Reading a nanobody interface on Q8C9A2

The nanobody studied here covers a patch of helices, strands and loops on its target, the protein with UniProt accession Q8C9A2. Hydrophobic and charged side chains lie side by side across this surface.

Target sequence: PPEETLSLWKGEQARLKARVVDRDTEAWQRDPSFSGLQKVGGVDVSFVKGDSVRACASLVVLSYPELKVVYEDSRMVGLKAPYVSGFLAFREVPFLVELVQRLQEKEPDLMPQVVLVDGNGVLHQRGFGVACHLGVLTELPCIGVAKKLLQVDGLENNALHKEKIVLLQAGGDTFPLIGSSGTVLGMALRSHDHSTKPLYVSVGHRISLEVAVRLTHHCCRFRIPEPIRQADIRSREYI

Starting nanobody: QVQLQESGGGLVQAGGSLRLSCTTSGFTFSSYAFSWFRQAPGEEREFVGEISSSGDTIKYADSVKGRFTISRDNAKNTFYLQMNSLKTEDTAVYYCARDSVLSGTWGYDYWFDPWGQGTQVTVSS

Backbone model:
């Protein structure tokens, strides 16, 4: 993409980043058992095989703690912005915001109290990943859950990192992702007793990292948290 | 009993050097990665660096990169922090810790277990 476009995107990320809240803002978040949490959202954007333009965006809402789908909305979309590392959200977030707006119009009583996003939050080249972007634009608590380590701020998938993964022996085990800046950017999480590949959890918006990790773990019947898994399933059915 | 003990702290002039040691006992030293942290008065604990169990992979915080070196000696069950070109900003209590993970827990006291008791490093101008 043109250099001017990247400059505008960096500026927009900086402006929106100032709005990120990386602390708990909801009563249910402060309760040890998440009393008051009833609805958890998941979002996904899945691409048509061999096509960088056509994709399906999905929003699901699940009951908590039962993790049963109570709302789903999937739409085929045309991606207009090219993929550029560090700017993923400009491709996807407008469509996800639309899905949230459609939910508000159709079934406002089913609005989720938190959304798990397949991608990073503050664990990002400029501290503002897709989970932060969606969270700020919707003002919903958002958690970034990535399947692979984003290698920024001195984080590397090297022998030391793999050594720490071996220490994760049971579901719920974690280690901090400490950047070269000294900041805890996220947590590696073994999400399930039988899953050896961790998830990489980071704050999106209106949630602490501790709550984000604990809720993500509680949503995992498999390696991938159920809200994200169900959104992915719906997207794949359309493409 | 599992223990870590720092030594080698003291008063040093800016630009000087100091070598800290962390001696360990009660576990198989060669099986673990280890880390150094520091804490200045009124500040939160700050990551300094981390060394893999093999010693082949070492990570440093940006604030110390190029000035500090971490090494380990498996024969002595000890790892080290060599601090060169010291600055007044390096004044802190330095802690060694063993990398760990504990299910259902949160915070540095659980992600790293055990910790040493700390050694004071003071860099005068």
């Amino acid at each position: 993409p043109p250099e001017e476009t990247l400059s505008l995107w960096k500026g927009e990320q900086a402006r929106l980043k100032a709005r990120v809240v990386d602390r708990d803002t909801e009563a249910w978040q402060r309760d040890p058992s998440f009393s008051g949490l009833q609805k958890v959202g998941g979002v996904d954007v899945s691409f048509v095989k061999g096509d960088s333009v056509r994709a399906c965006a999905s929003l699901v809402v699940l009951s908590y703690p039962e993790l049963k789908v109570v709302y789903e909305d999937s739409r085929m979309v045309g991606l207009k912005a090219p993929y550029v590392s560090g700017f993923l959200a400009f491709r996807e977030v407008p469509f996800l915001v639309e899905l949230v707006q459609r939910l508000q119009e159709k079934e406002p009583d089913l609005m989720p109290q938190v959304v798990l996003v397949d991608g990073n939050g503050v664990l990002h080249q400029r501290g503002f990943g897709v989970a932060c972007h969606l969270g700020v634009l919707t003002e919903l608590p958002c958690i970034g859950v990535a399947k692979k380590l984003l290698q920024v701020d001195g984080l590397e998938n090297n022998a030391l990192h793999k050594e720490k993964i071996v220490l994760l022996q049971a579901g719920g085990d974690t280690f901090p992702l400490i950047g070269s800046s000294g900041t805890v950017l996220g947590m590696a999480l073994r999400s399930h007793d039988h899953s050896t590949k961790p998830l990489y959890v980071s704050v999106g918006h209106r949630i602490s990292l501790e709550v984000a990790v604990r809720l993500t773990h509680h949503c995992c019947r498999f390696r991938i948290p159920e809200p994200i898994r169900q959104a992915d399933i719906r997207s794949r059915e359309y493409i | 009993q599992v223990q870590l003990q720092e030594s080698g702290g003291g008063l040093v002039q800016a630009g000087g050097s100091l070598r800290l040691s962390c001696t360990t006992s009660g576990f198989t030293f060669s099986s673990y990665a280890f880390s150094w942290f520091r804490q200045a008065p009124g500040e939160e604990r700050e990551f300094v660096g981390e060394i893999s169990s093999s010693g082949d992979t070492i990570k440093y915080a940006d604030s110390v990169k190029g000035r500090f070196t971490i090494s380990r000696d498996n024969a002595k069950n000890t790892f080290y922090l060599q601090m060169n070109s010291l600055k007044t900003e390096d004044t802190a209590v330095y802690y060694c810790a063993r990398d760990s993970v504990l299910s259902g827990t949160w915070g540095y006291d659980y992600w790293f277990d055990p910790w040493g008791q700390g050694t004071q490093v003071t860099v005068s101008s």

Every structure and every effect on binding described here is computed, not measured. Numbering runs sequentially along each chain, without an antibody scheme. Each mutant is built from and compared with the current lead, the best design so far, and all edits are in the binder.

Problem: Y32N changes a CDR1 residue that grazes target E163. V101Y enlarges a CDR3 residue resting on target L167, L168 and D173. How does the mutant rank?

Solution: It ranks about level with the starting design, which remains the current lead. N32 has no lasting contact, and Y101 lies against target K164, L167 and F175, apparently trading one set of contacts for a comparable one.

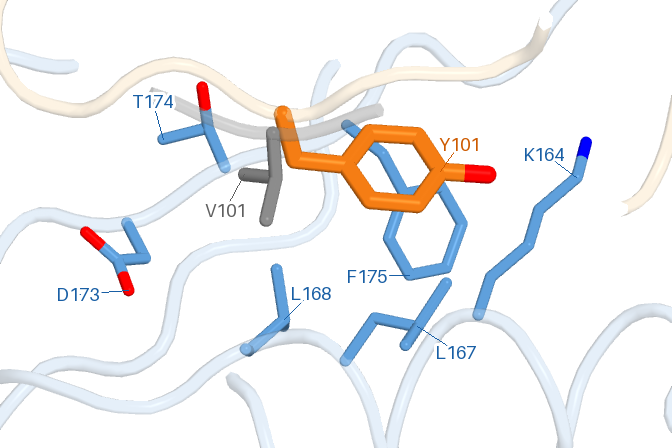
V101Y is shown with the old side chain gray, the new one orange and target residues, including K164, L167 and F175, blue. Here and below, any dashes link polar atoms that lie close in one sampled model; some don't hold up in repeat predictions, and the text doesn't count them.

Problem: K59R alters a CDR2 lysine hydrogen-bonded to the backbone of target I178. D99E lengthens a CDR3 aspartate just reaching target K164 and L167. What follows?

Solution: Predicted affinity hardly moves, and neither edit is kept. R59 retains the hydrogen bond. E99 forms a salt bridge with target K164, but R59 brings positive charge near that lysine, which may offset the gain.

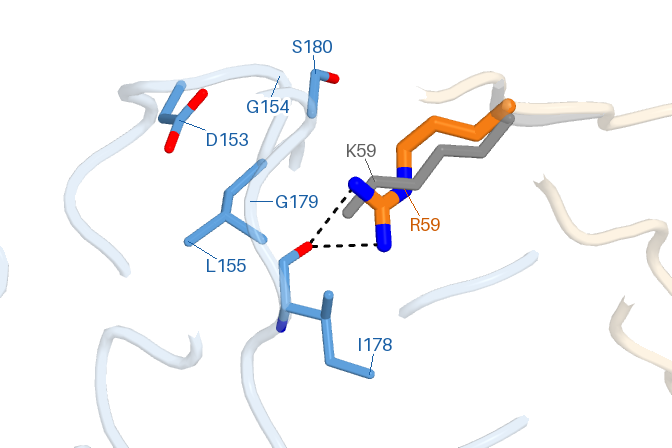
K59R is shown with target D153, I178 and S180.

Problem: E50A removes a CDR2 glutamate that lies against target L160 and forms a salt bridge with K164. Y108N replaces a CDR3 ring skimming target I178, G182 and V184. What happens?

Solution: The mutant ranks far lower and is dropped. It cannot be placed reliably on the target. Losing the salt bridge is a plausible cause, though Y108N may contribute.

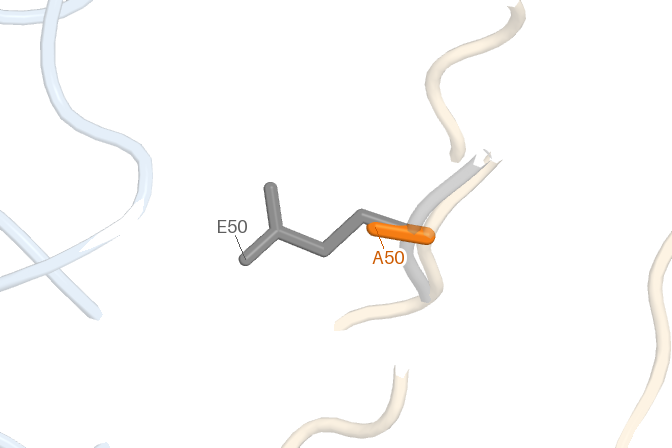
E50A is shown with the old binder laid onto the new pose and no target residue near enough to draw.

Problem: K59R again replaces the lysine bonded to target I178, now alongside Y110N at a CDR3 position without stable contact. How does this pair fare?

Solution: Predicted affinity increases greatly, making this the current lead. R59 keeps the bond and reaches target L160, while binder F37 meets target I178 and binder E50 settles against target K164. These modest changes do not readily explain so large a gain, and neither edit can be credited alone.

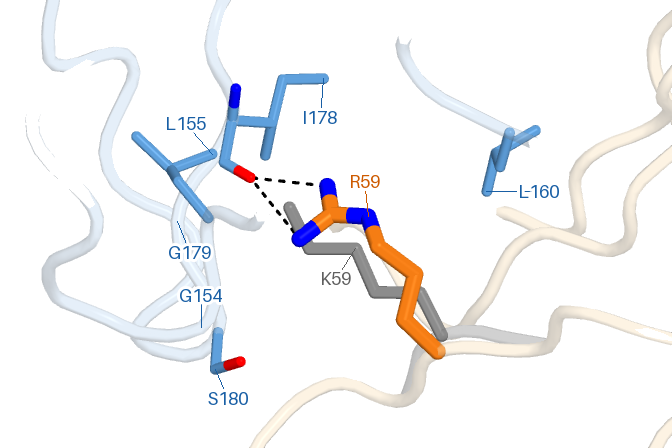
K59R is shown with target L155, L160 and I178.

Problem: In CDR3, S100V changes a serine grazing target L167, and W106L shrinks a tryptophan lying across target M187, L209, E210 and V213. What is the result?

Solution: The calculation strongly disfavors the mutant, so it is discarded. V100 only brushes target T174, and L106 only E210 and R214. Leucine is probably too small to cover the largely hydrophobic patch under the tryptophan, although that edit is not tested alone.

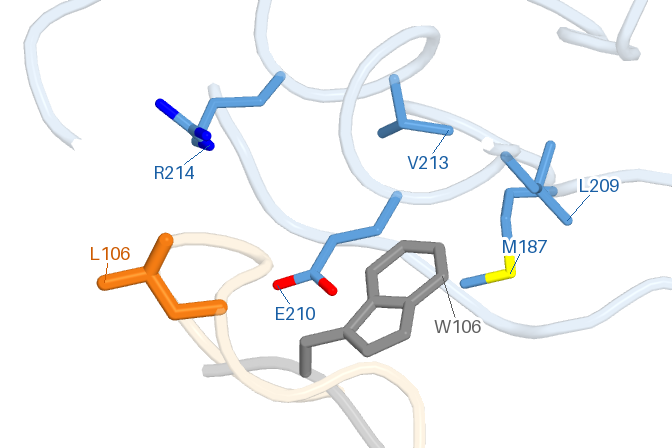
W106L is shown with target M187, L209, E210 and V213.

Problem: S52T alters a CDR2 serine against target L160. In CDR3, S100T changes the serine near target L167, and L102T a leucine with no regular partner. Where does this rank?

Solution: It ranks higher and becomes the current lead. T52 adds target A159, while T100 stays peripheral. T102 hydrogen-bonds to target T174, including backbone to backbone, and binder V101 gains target T174 and F175. Closer pairing of CDR3 with this strand may explain the improvement.

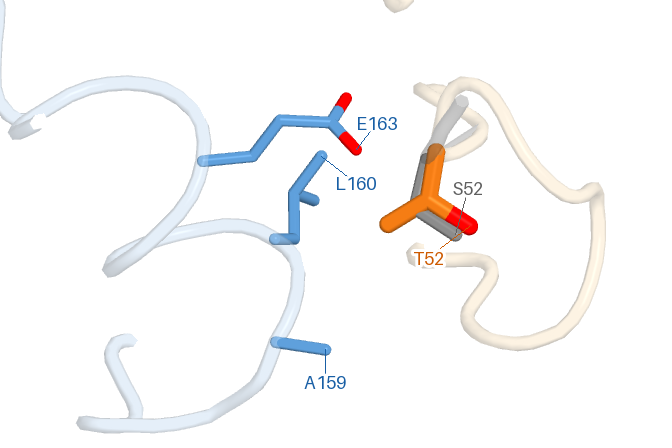
S52T is shown with target A159, L160 and E163.

Problem: Y32F and T57V change residues lightly touching the target, the first at E163 and the second, in CDR2, at N158, A159 and L160. R59Y replaces the arginine bonded to target I178, and F112N a CDR3 ring resting on I178. What do they do together?

Solution: Predicted affinity decreases sharply, and the current lead stands. No trustworthy bound arrangement emerges. Disturbing two partners of target I178 could be responsible, but the four edits cannot be separated.

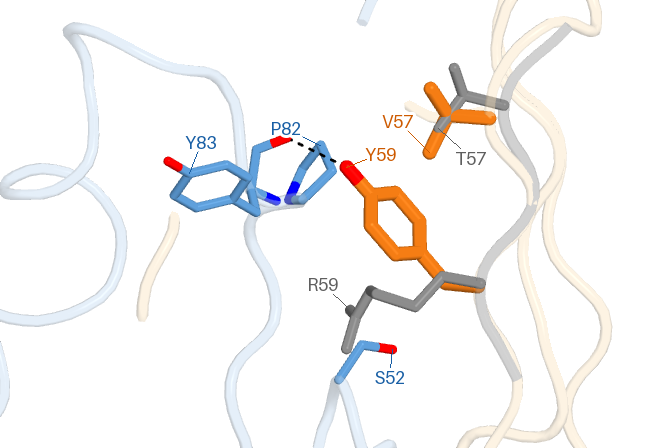
R59Y and T57V are shown with target S52, P82 and Y83, the old binder laid onto the new pose.

Problem: T57H, D99E and T100I alter residues in glancing contact with the target: T57 at N158 to L160, D99 at L160, K164 and L167, and T100 at L167 and F175. F112V shrinks the ring on target I178. Which way does the ranking go?

Solution: The mutant ranks lower and is set aside. H57 lies against target N158 to L160, but V112 loses I178. Binder T102 also loses its backbone pairing, and V101 its contact with target T174 and F175. These losses seem to outweigh the gains.

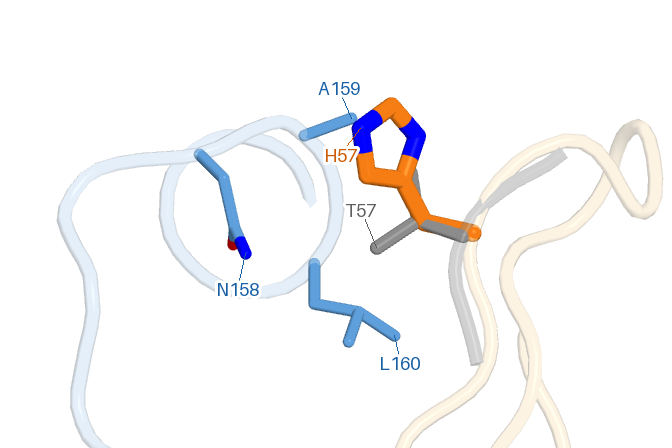
T57H is shown with target N158, A159 and L160.

Problem: T52S trims the threonine on target A159 and L160. In CDR3, G104E replaces a glycine grazing target G172, and T105G a threonine without steady contact. What is the effect?

Solution: The ranking is essentially unchanged, and nothing is kept. S52 retains target L160, while E104 and G105 find no lasting partner, which may explain the tolerance.

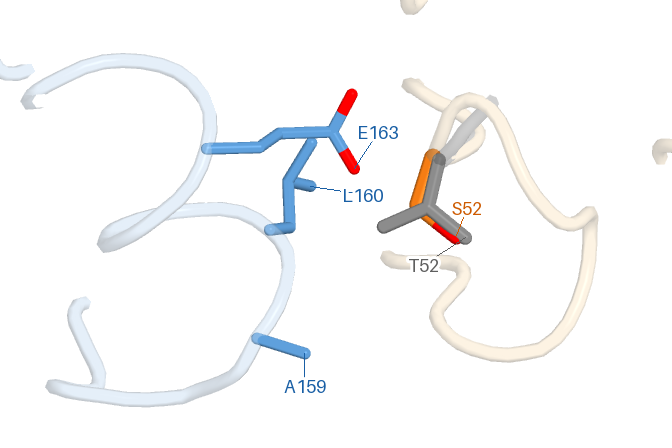
T52S is shown with target A159, L160 and E163.

Problem: T52S and T105G are repeated, now with G104S at the glycine near target G172 and F112Y at the ring on target I178. How does this version compare?

Solution: The calculation slightly favors it, and it becomes the current lead. Y112 stays on target I178, binder S52 and T57 touch target L160, and S104 and G105 make no stable contact. The contacts offer no clear reason for the small gain.

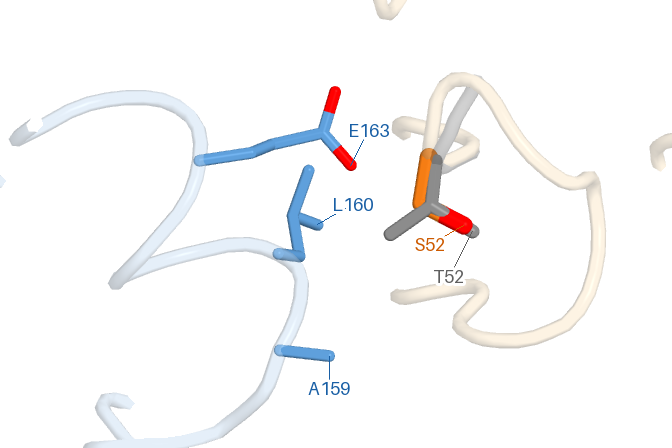
T52S is drawn beside target A159, L160 and E163.

Problem: S103P changes a CDR3 serine skimming target G172 and D173. N110Y restores tyrosine at a position with no partner, and Y112F removes the hydroxyl from the ring on target I178. What happens?

Solution: This mutant ranks far lower and is rejected. P103 still skims the same residues, Y110 stays unengaged, and F112 touches target P176 and I178. However, binder T102 loses its hydrogen bonds to target T174. Proline restricts the backbone and may pull its neighbor out of alignment.

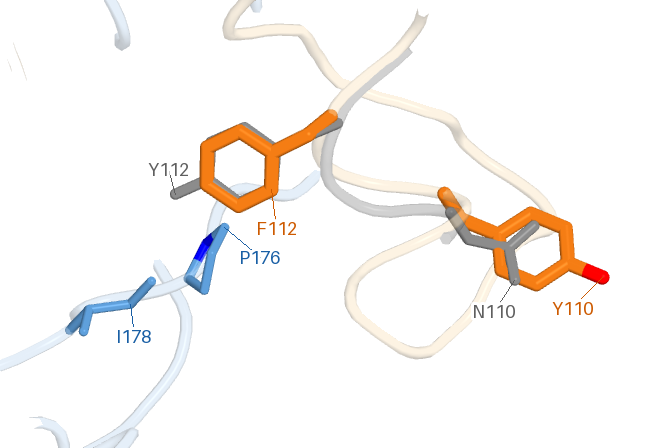
Y112F and N110Y are shown with target P176 and I178.

Problem: N110Y and Y112F recur, this time with S104K. Of the old residues, only Y112 has a regular partner, target I178. How does the mutant fare?

Solution: Predicted affinity holds about steady, so the current lead stays. F112 keeps target I178, and K104 and Y110 remain unengaged. The bonds from binder T102 survive, pointing to proline as the likely problem in the previous mutant.

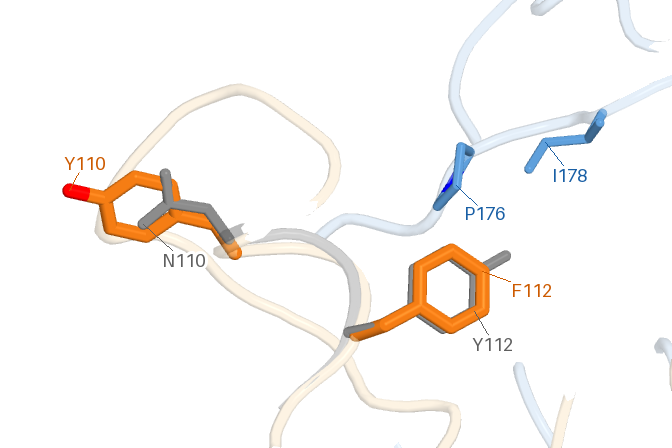
Y112F and N110Y are drawn beside target P176 and I178.

Problem: S52T changes the serine on target L160, S104Y a serine without a partner, and Y112F the ring on target I178. What does the calculation say?

Solution: It shows no real preference, and the edits are not kept. T52 touches target L160 and E163, F112 holds I178, and Y104 finds no stable contact. The conservative swaps seem to preserve what matters.

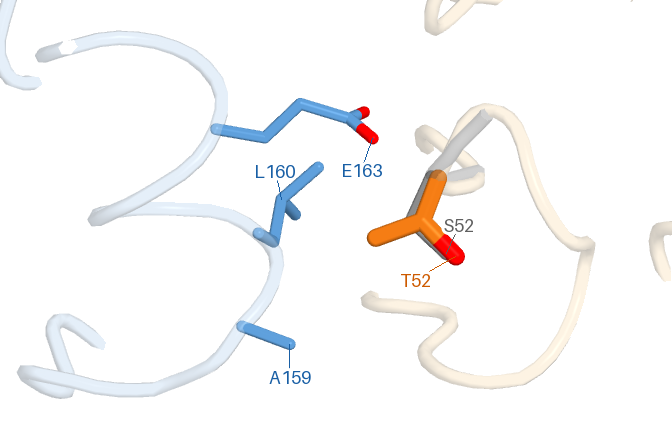
S52T is drawn beside target A159, L160 and E163.

Problem: T57Q lengthens a residue resting on target N158 and L160. It comes with S104Y at the unengaged serine and Y112F over target I178. What results?

Solution: The mutant ranks about the same and is not adopted. Q57 hydrogen-bonds to target N158 and adds A159, while Y104 and F112 behave as before. An exposed hydrogen bond may gain little over bonding with water.

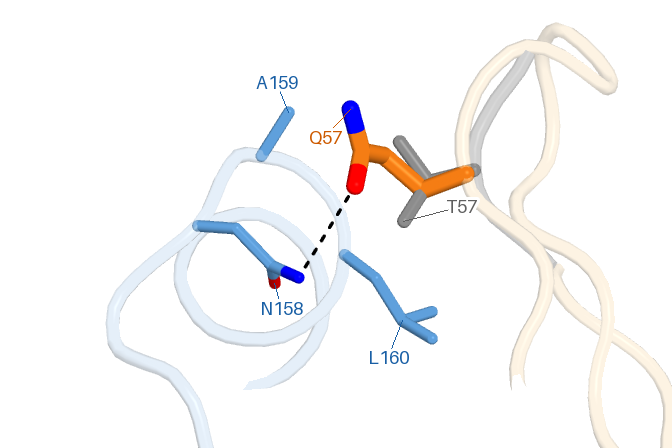
T57Q is shown with target N158, A159 and L160.

The best design is the tenth mutant, which ranks far higher than the start and has a confidently predicted interface. It carries K59R, S100T, L102T, G104S, T105G, Y110N and F112Y.

Final nanobody: QVQLQESGGGLVQAGGSLRLSCTTSGFTFSSYAFSWFRQAPGEEREFVGEISSSGDTIRYADSVKGRFTISRDNAKNTFYLQMNSLKTEDTAVYYCARDTVTSSGWGYDNWYDPWGQGTQVTVSS

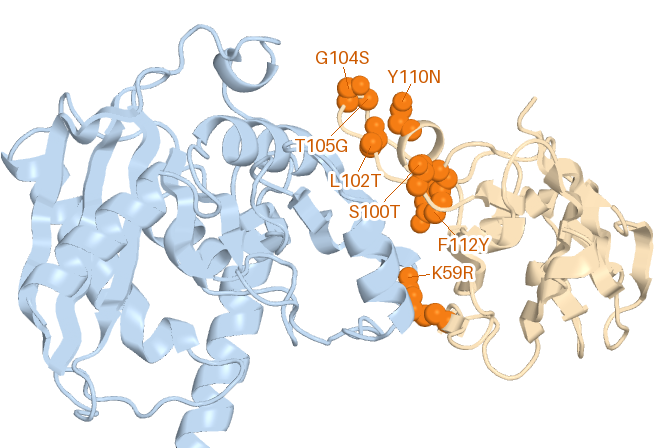
The final complex shows the target pale blue, the binder pale orange and side chains that differ from the start as orange spheres.

The predictions favor a binder that surrounds target I178 with aromatic rings, here F37, F47, Y108 and either tyrosine or phenylalanine at 112, and covers the patch around target M187 with W106 and W111. They also favor binder V101 against target L167 and F175, with T102 pairing its backbone with target T174. In CDR2, acidic E50 meets target K164, S53 bonds to target E163, R59 bonds to the backbone of target I178, and serine or threonine at 52 suits target L160.

Binder position 104 tolerates varied side chains. The edits to avoid are proline at 103 and, judging from combined mutants, smaller residues at 106 or 112 and loss of the acid at 50.